Interface mutations in a nanobody designed against a Roseovarius response regulator

The starting design is a 117-residue nanobody modelled against a mostly helical face of its target, a response regulator from Roseovarius.

Target sequence: MNHMPVLIVEDDAVVALDLELAVIDYGLQDVRTCKSVKDADREITLRAPKVAIIDVTMDCGTQSAEVAGRLIQLDCHVILLSNFKEDIRKLPPSLGCCDVIEKPFRDADLRAKLERVSDLGLARATSLDVAPNIEIGTG

Starting nanobody: QLQLVESGGGLVQAGGSLRLSCTASGSATVMGWFRQGPGKEREFVAVINLVLDTTYYVDSVKGRFTISRDNAKNTLYLQMNSLKSEDTAVYYCAAFIFRRGRREYYWGKGTRVTVSS

Modelled complex:
Amino acid sequence: MNHMPVLIVEDDAVVALDLELAVIDYGLQDVRTCKSVKDADREITLRAPKVAIIDVTMDCGTQSAEVAGRLIQLDCHVILLSNFKEDIRKLPPSLGCCDVIEKPFRDADLRAKLERVSDLGLARATSLDVAPNIEIGTG
Amino acid sequence: QLQLVESGGGLVQAGGSLRLSCTASGSATVMGWFRQGPGKEREFVAVINLVLDTTYYVDSVKGRFTISRDNAKNTLYLQMNSLKSEDTAVYYCAAFIFRRGRREYYWGKGTRVTVSS
Repeated sequence: MNHMPVLIVEDDAVVALDLELAVIDYGLQDVRTCKSVKDADREITLRAPKVAIIDVTMDCGTQSAEVAGRLIQLDCHVILLSNFKEDIRKLPPSLGCCDVIEKPFRDADLRAKLERVSDLGLARATSLDVAPNIEIGTG
Repeated sequence: QLQLVESGGGLVQAGGSLRLSCTASGSATVMGWFRQGPGKEREFVAVINLVLDTTYYVDSVKGRFTISRDNAKNTLYLQMNSLKSEDTAVYYCAAFIFRRGRREYYWGKGTRVTVSS
């Protein structure tokens, strides 16, 4: 079962595409990408995700951190993208439970965080039954 | 072996329009257009994630260029409006295929677009 909803919140086109490709490569196909915090808030209201990847360097981190906090309250597994580890210390303590990936990141870094979700049993039945033959490349 | 065949390049006056086409011999995960201007590095122009139907554009072309596809013809289009001299470049069709954990890139031979003042 690869219907686990993933939300990506990222305003940089290149980073957003890289995230989409990595998530698809892992085998998750129910992916929504929001290019603003406003759009992300709307999407969460319409359909809460089970996994979220949020770039906290957007908008100086204030509104994106609030979105992350909202998602934690909804029992969503949150992965934060940040520029540096010091940026994480400026975030609200409630986000301390989130996984963090420092940019620039490798596909392996994101895959490791997604495997933690699978180890918790959230994404275990993904992709194999309904996934098309999907091929993803990077250059 | 994915094959990509571009067409539609040419000479056009500033403010004009062109439509580029790229026909693919098979399926891909992502397709898009890249360009290389004189003395510049290759840059992405527009891409579409064919699994998610998400589209992305470089800032300099937003609102002027539109990427689209015709699945029946296995063809990708780039509609280029309000062309500027800085859009002059060789435009390449590109495709990504993910196969068994491998990522393969395929490139067309390119089509030249020249925008004259």

Numbering is sequential along each chain and follows no antibody scheme. Binder residues N49, T54 and Y56 hydrogen-bond to target E20, while binder V30, V51 and L52 cover a hydrophobic patch comprising target L21, I24 and V31. Binder F98 rests against target D25, and binder R103 forms a salt bridge with target D107. All structures and binding effects here, however plausible, are predictions rather than measurements. Each candidate mutates the parent sequence, meaning the best nanobody so far.

Upon Y56→W and I97→N, the complex is predicted to form far less readily. Binder Y56 originally lies against target A13, A16, L17 and K35, whereas binder I97 makes no lasting contact. The candidate has no reliable pose. Tryptophan is bulkier and lacks the hydroxyl for bonding to target E20, but either mutation could be responsible.

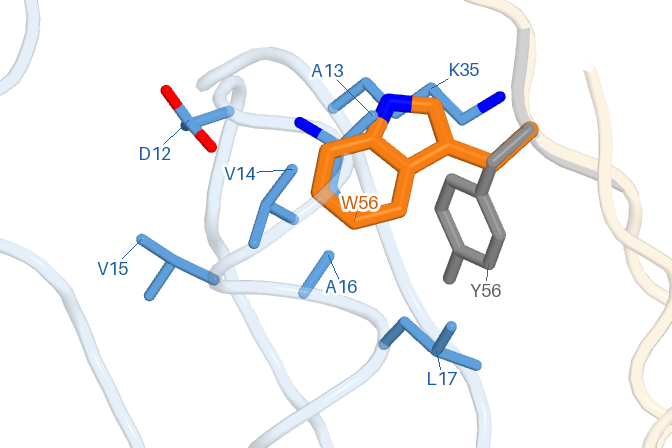
Y56→W is overlaid on the parent pose near target A13, L17 and K35, with the old side chain gray, the new orange and target residues blue. Each close-up shows one of several predicted models, with close polar atoms joined by dashes; the text goes by what most predictions agree on, which may be fewer bonds.

Relative to the parent sequence, T29→N with F98→K greatly weakens the predicted association. Binder T29 only grazes target L21, so replacing the ring beside target D25 may matter more, although the effects cannot be separated. Despite offering a complementary charge, the candidate finds no convincing placement.

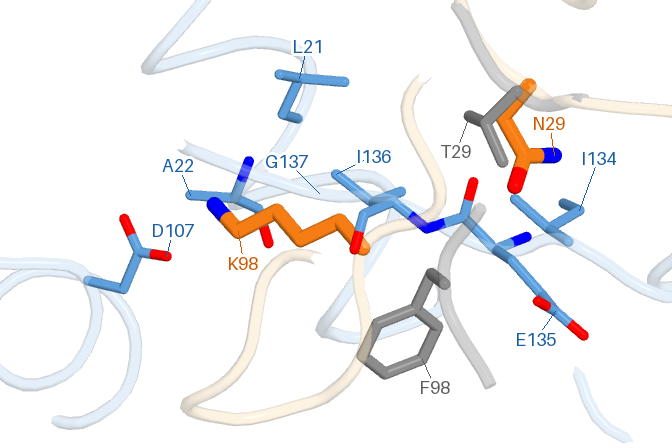
T29→N and F98→K are overlaid on the parent pose near target L21, A22 and D107.

Following F96→H and F98→N, the nanobody is expected to bind less tightly. Of the two original rings, only binder F98 touches the target steadily. With both positions more polar, the pose becomes uncertain, perhaps because this loop needs hydrophobic side chains.

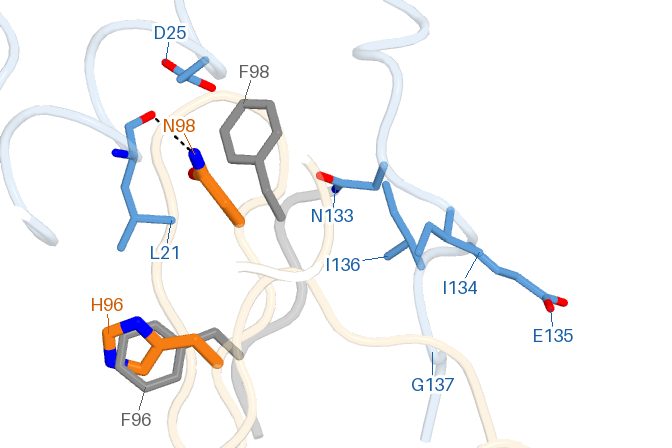
F96→H and F98→N appear with target L21 and D25.

Upon T55→I and R100→G, the modelled complex forms more readily, and both mutations enter the parent sequence. The pose shifts, but binder position 55 keeps its backbone hydrogen bond to target K35, and position 100 has no stable contact before or after. The contacts neither explain the gain nor assign it to one mutation.

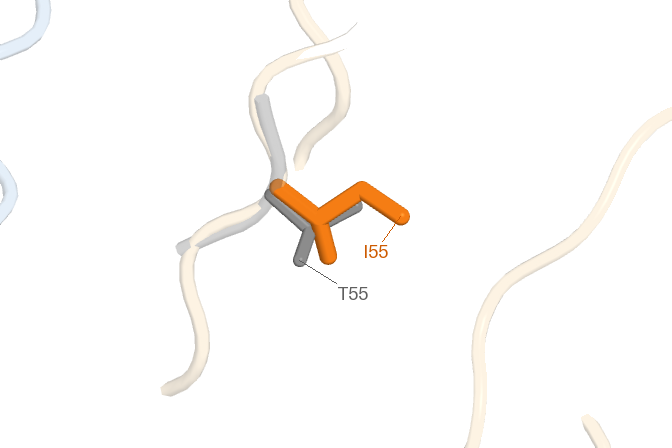
T55→I is shown with no target residue near enough to draw.

Relative to this new parent, Y56→K sharply weakens the computed association, leaving no dependable pose. Lysine could in principle pair with target E20, but it probably cannot reproduce the ring's packing against target A13, A16 and L17.

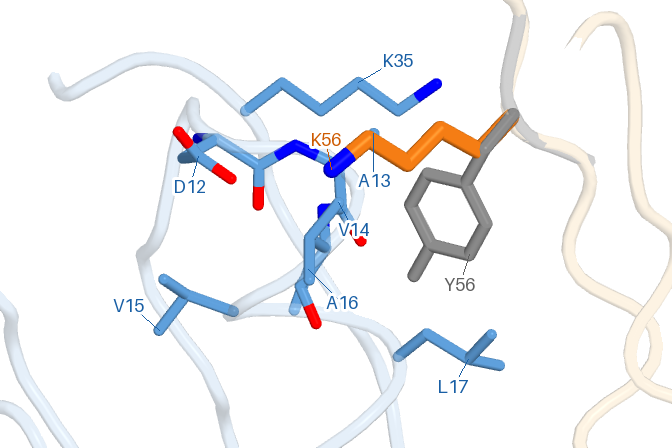
Y56→K is overlaid on the parent pose near target A13, A16, L17 and K35.

Following T54→Y and R103→K, the nanobody is predicted to bind far less tightly. The parent's hydrogen bond to target E20 and salt bridge to target D107 give way to an unresolved interface. Tyrosine may crowd the threonine site, or lysine may poorly replace arginine's broad guanidinium group.

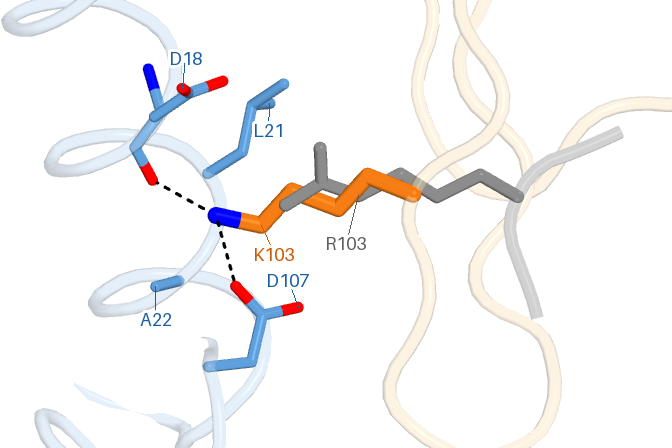
R103→K appears with target D18, L21 and D107.

Upon N49→D, the complex is expected to form much less readily, and the nanobody cannot be placed reliably. Asparagine can donate a hydrogen bond to target E20. Aspartate has a similar shape but lacks that donor and probably repels the glutamate.

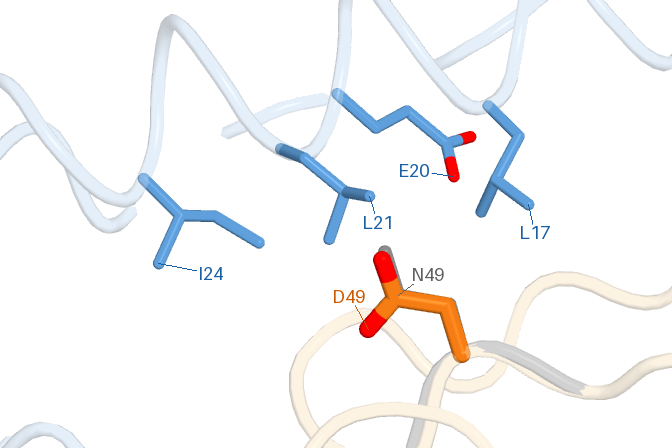
N49→D is overlaid on the parent pose near target L17, E20 and I24.

Relative to the parent sequence, Y56→L greatly weakens the modelled association. No clear pose remains. Leucine offers neither a flat ring nor a hydrogen bond to target E20, suggesting that hydrophobicity alone is insufficient here.

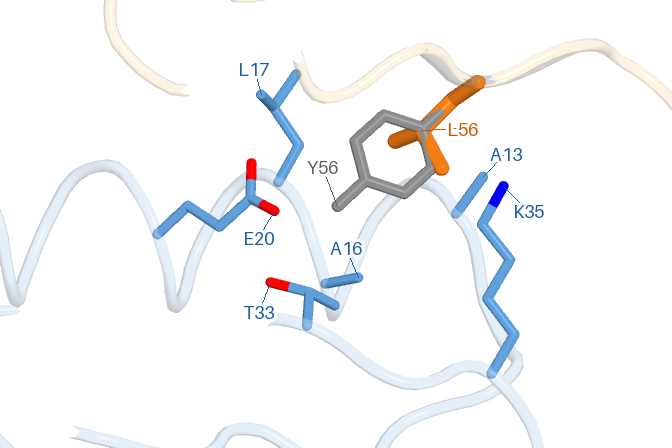
Y56→L is overlaid on the parent pose near target A16, E20 and K35.

Following N49→D and L52→V, predicted binding is far less tight, with no settled pose. Valine shortens a side chain that reaches target E20, I24 and V31. Its contribution is unclear, since the aspartate alone already produces a large loss.

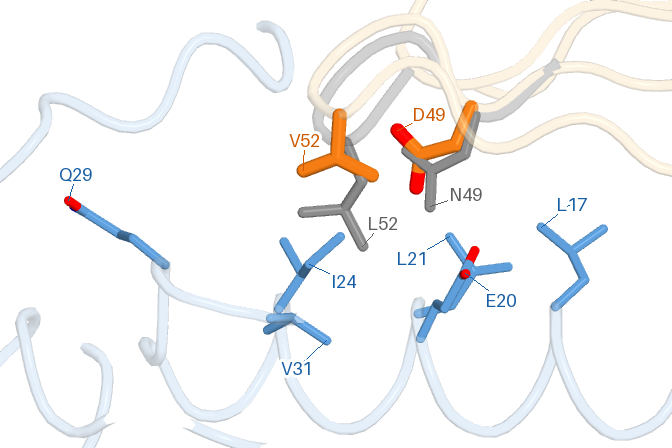
N49→D and L52→V are overlaid on the parent pose near target E20, I24 and V31.

Upon Y56→V, the computed complex forms far less readily and its geometry is uncertain. Small, branched valine probably cannot span the surface from target A13 to K35 as tyrosine does, and its side chain cannot hydrogen-bond to target E20.

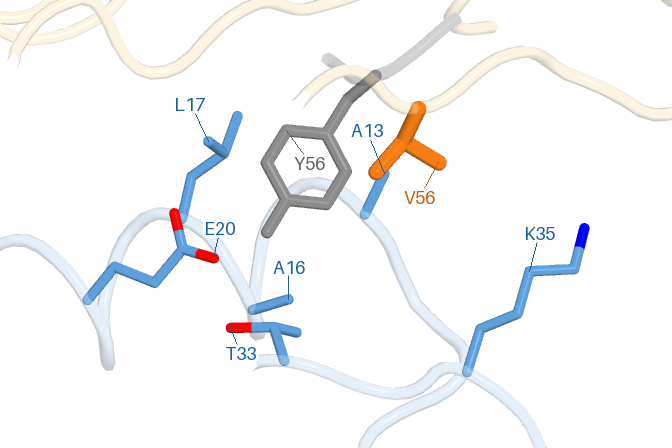
Y56→V appears with target A13, E20 and K35.

Relative to the parent sequence, A28→V with L52→I weakens the predicted association. Binder position 28 makes no persistent contact in either form. In a shifted pose, binder I52 retains target E20 and V31 but loses I24. Branching nearer the backbone may fit this patch poorly, although position 28 could also contribute.

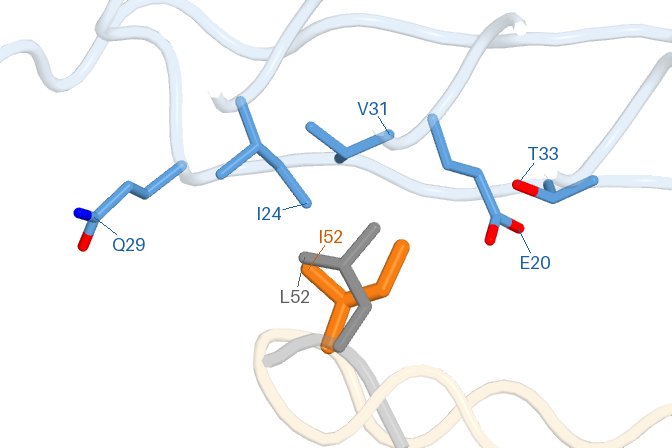
L52→I appears with target E20, I24 and V31.

Following F98→L, the nanobody is expected to bind more tightly, and the mutation is carried forward. Leucine still lies against target D25, but the pose adjusts: binder G101 gains a backbone hydrogen bond to that aspartate, and binder R103 settles against target L21. The smaller side chain may help by letting the surrounding loop approach the helix.

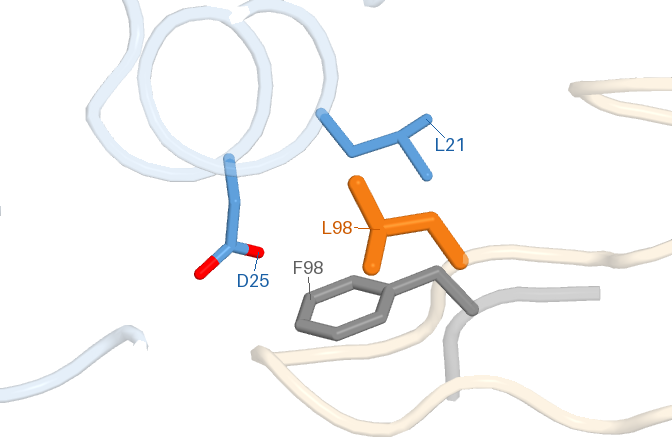
F98→L appears with target L21 and D25.

Upon F96→L, the complex is predicted to form more readily, so this leucine also joins the parent sequence. Where phenylalanine has no consistent contact, leucine meets target L21 as the pose shifts. Burial of these two aliphatic side chains against each other plausibly explains the gain.

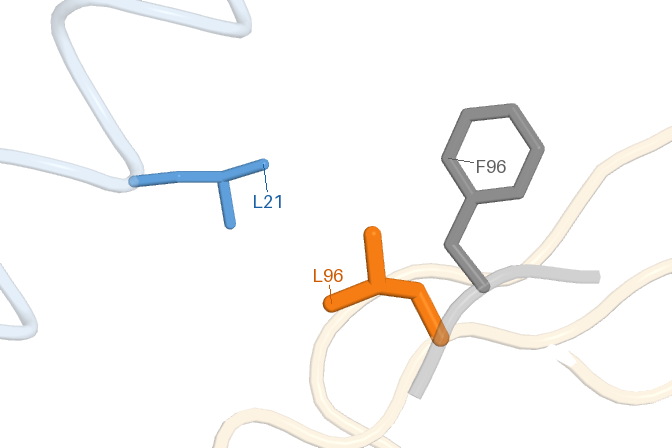
F96→L appears with target L21.

Relative to the updated parent, L96→N greatly weakens the computed association. Asparagine is close to leucine in size but only brushes target L21. Its polar amide is a poor partner for that hydrocarbon surface, supporting the inference that position 96 contributes nonpolar packing.

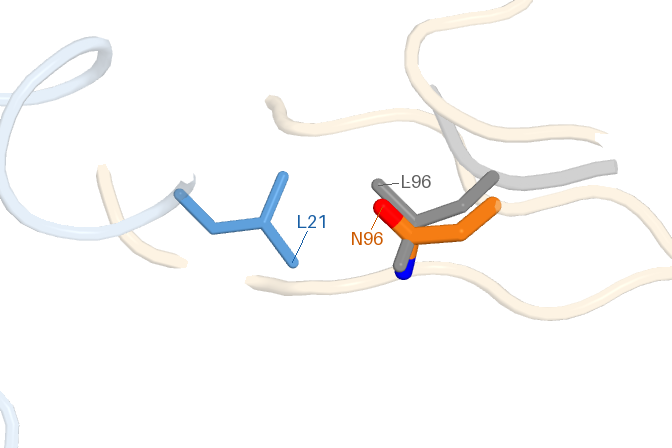
L96→N appears with target L21.

Following T54→V, the modelled nanobody binds less tightly. Valine preserves threonine's shape while exchanging its hydroxyl for a methyl group. The hydrogen bond to target E20 disappears and little contact remains, which points to the hydroxyl as the useful feature.

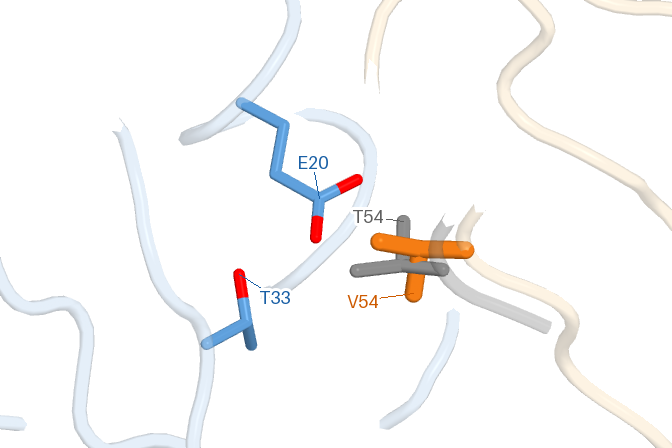
T54→V appears with target E20 and T33.

Upon L98→F, the complex is expected to form less readily. In the current parent, binder L98 contacts target I24 and D25, whereas the restored phenylalanine contacts target L21 and D25. Leucine is thus preferred with either phenylalanine or leucine at binder position 96, perhaps because it fits the helix surface more closely.

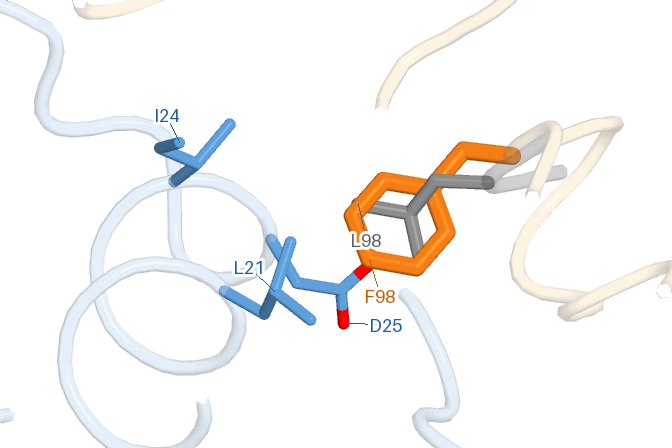
L98→F appears near target L21, I24 and D25, with the parent overlaid on the candidate's pose.

Relative to the parent sequence, L98→I weakens the predicted association. The pose moves, and isoleucine likewise keeps target D25 while exchanging target I24 for L21. Because leucine and isoleucine are isomers, shape seems to matter here beyond size or hydrophobicity.

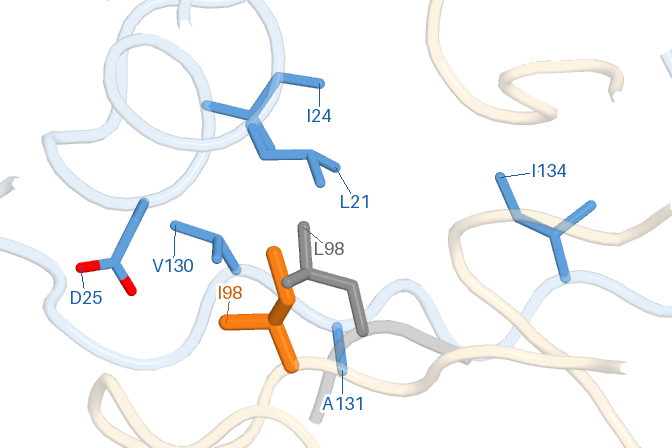
L98→I appears with target L21, I24 and D25.

The best design overall carries T55→I, F96→L, F98→L and R100→G. Its predicted binding is far better than that of the starting nanobody, and its interface is modelled with moderate confidence.

Final nanobody: QLQLVESGGGLVQAGGSLRLSCTASGSATVMGWFRQGPGKEREFVAVINLVLDTIYYVDSVKGRFTISRDNAKNTLYLQMNSLKSEDTAVYYCAALILRGGRREYYWGKGTRVTVSS

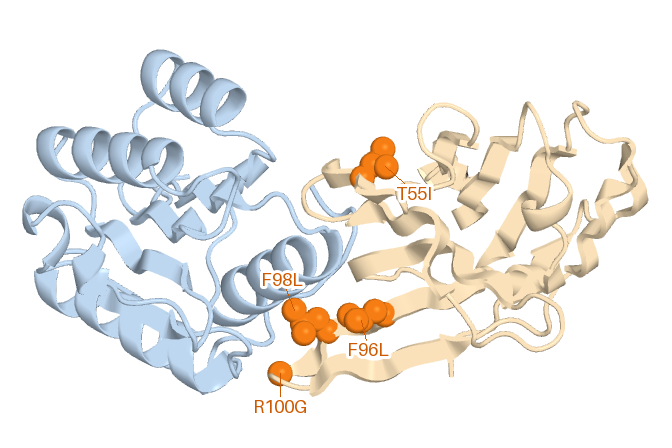
The final complex shows the target in pale blue and the binder in pale orange, with side chains that differ from the start as orange spheres.

The predictions favor a binder that surrounds target E20 with neutral hydrogen-bond donors, supplied here by N49, T54 and Y56. The tyrosine also covers target A13, A16 and K35, and lysine, leucine and valine all substitute poorly. Nearby, the target's hydrophobic patch suits aliphatic side chains: binder V51 and L52 against target I24, binder L96 against target L21, and binder L98 against target I24 and D25.

The favored design also uses the backbones of binder I55 and G101 to hydrogen-bond to target K35 and D25, respectively, and pairs binder R103 with target D18 and D107, although no candidate isolates these contacts. On the binder, the predictions argue against a negative charge at position 49, removing the hydroxyl at 54, replacing the tyrosine at 56, or introducing a polar side chain at 96. They prefer leucine to phenylalanine at both 96 and 98, and to isoleucine at 98 and possibly 52.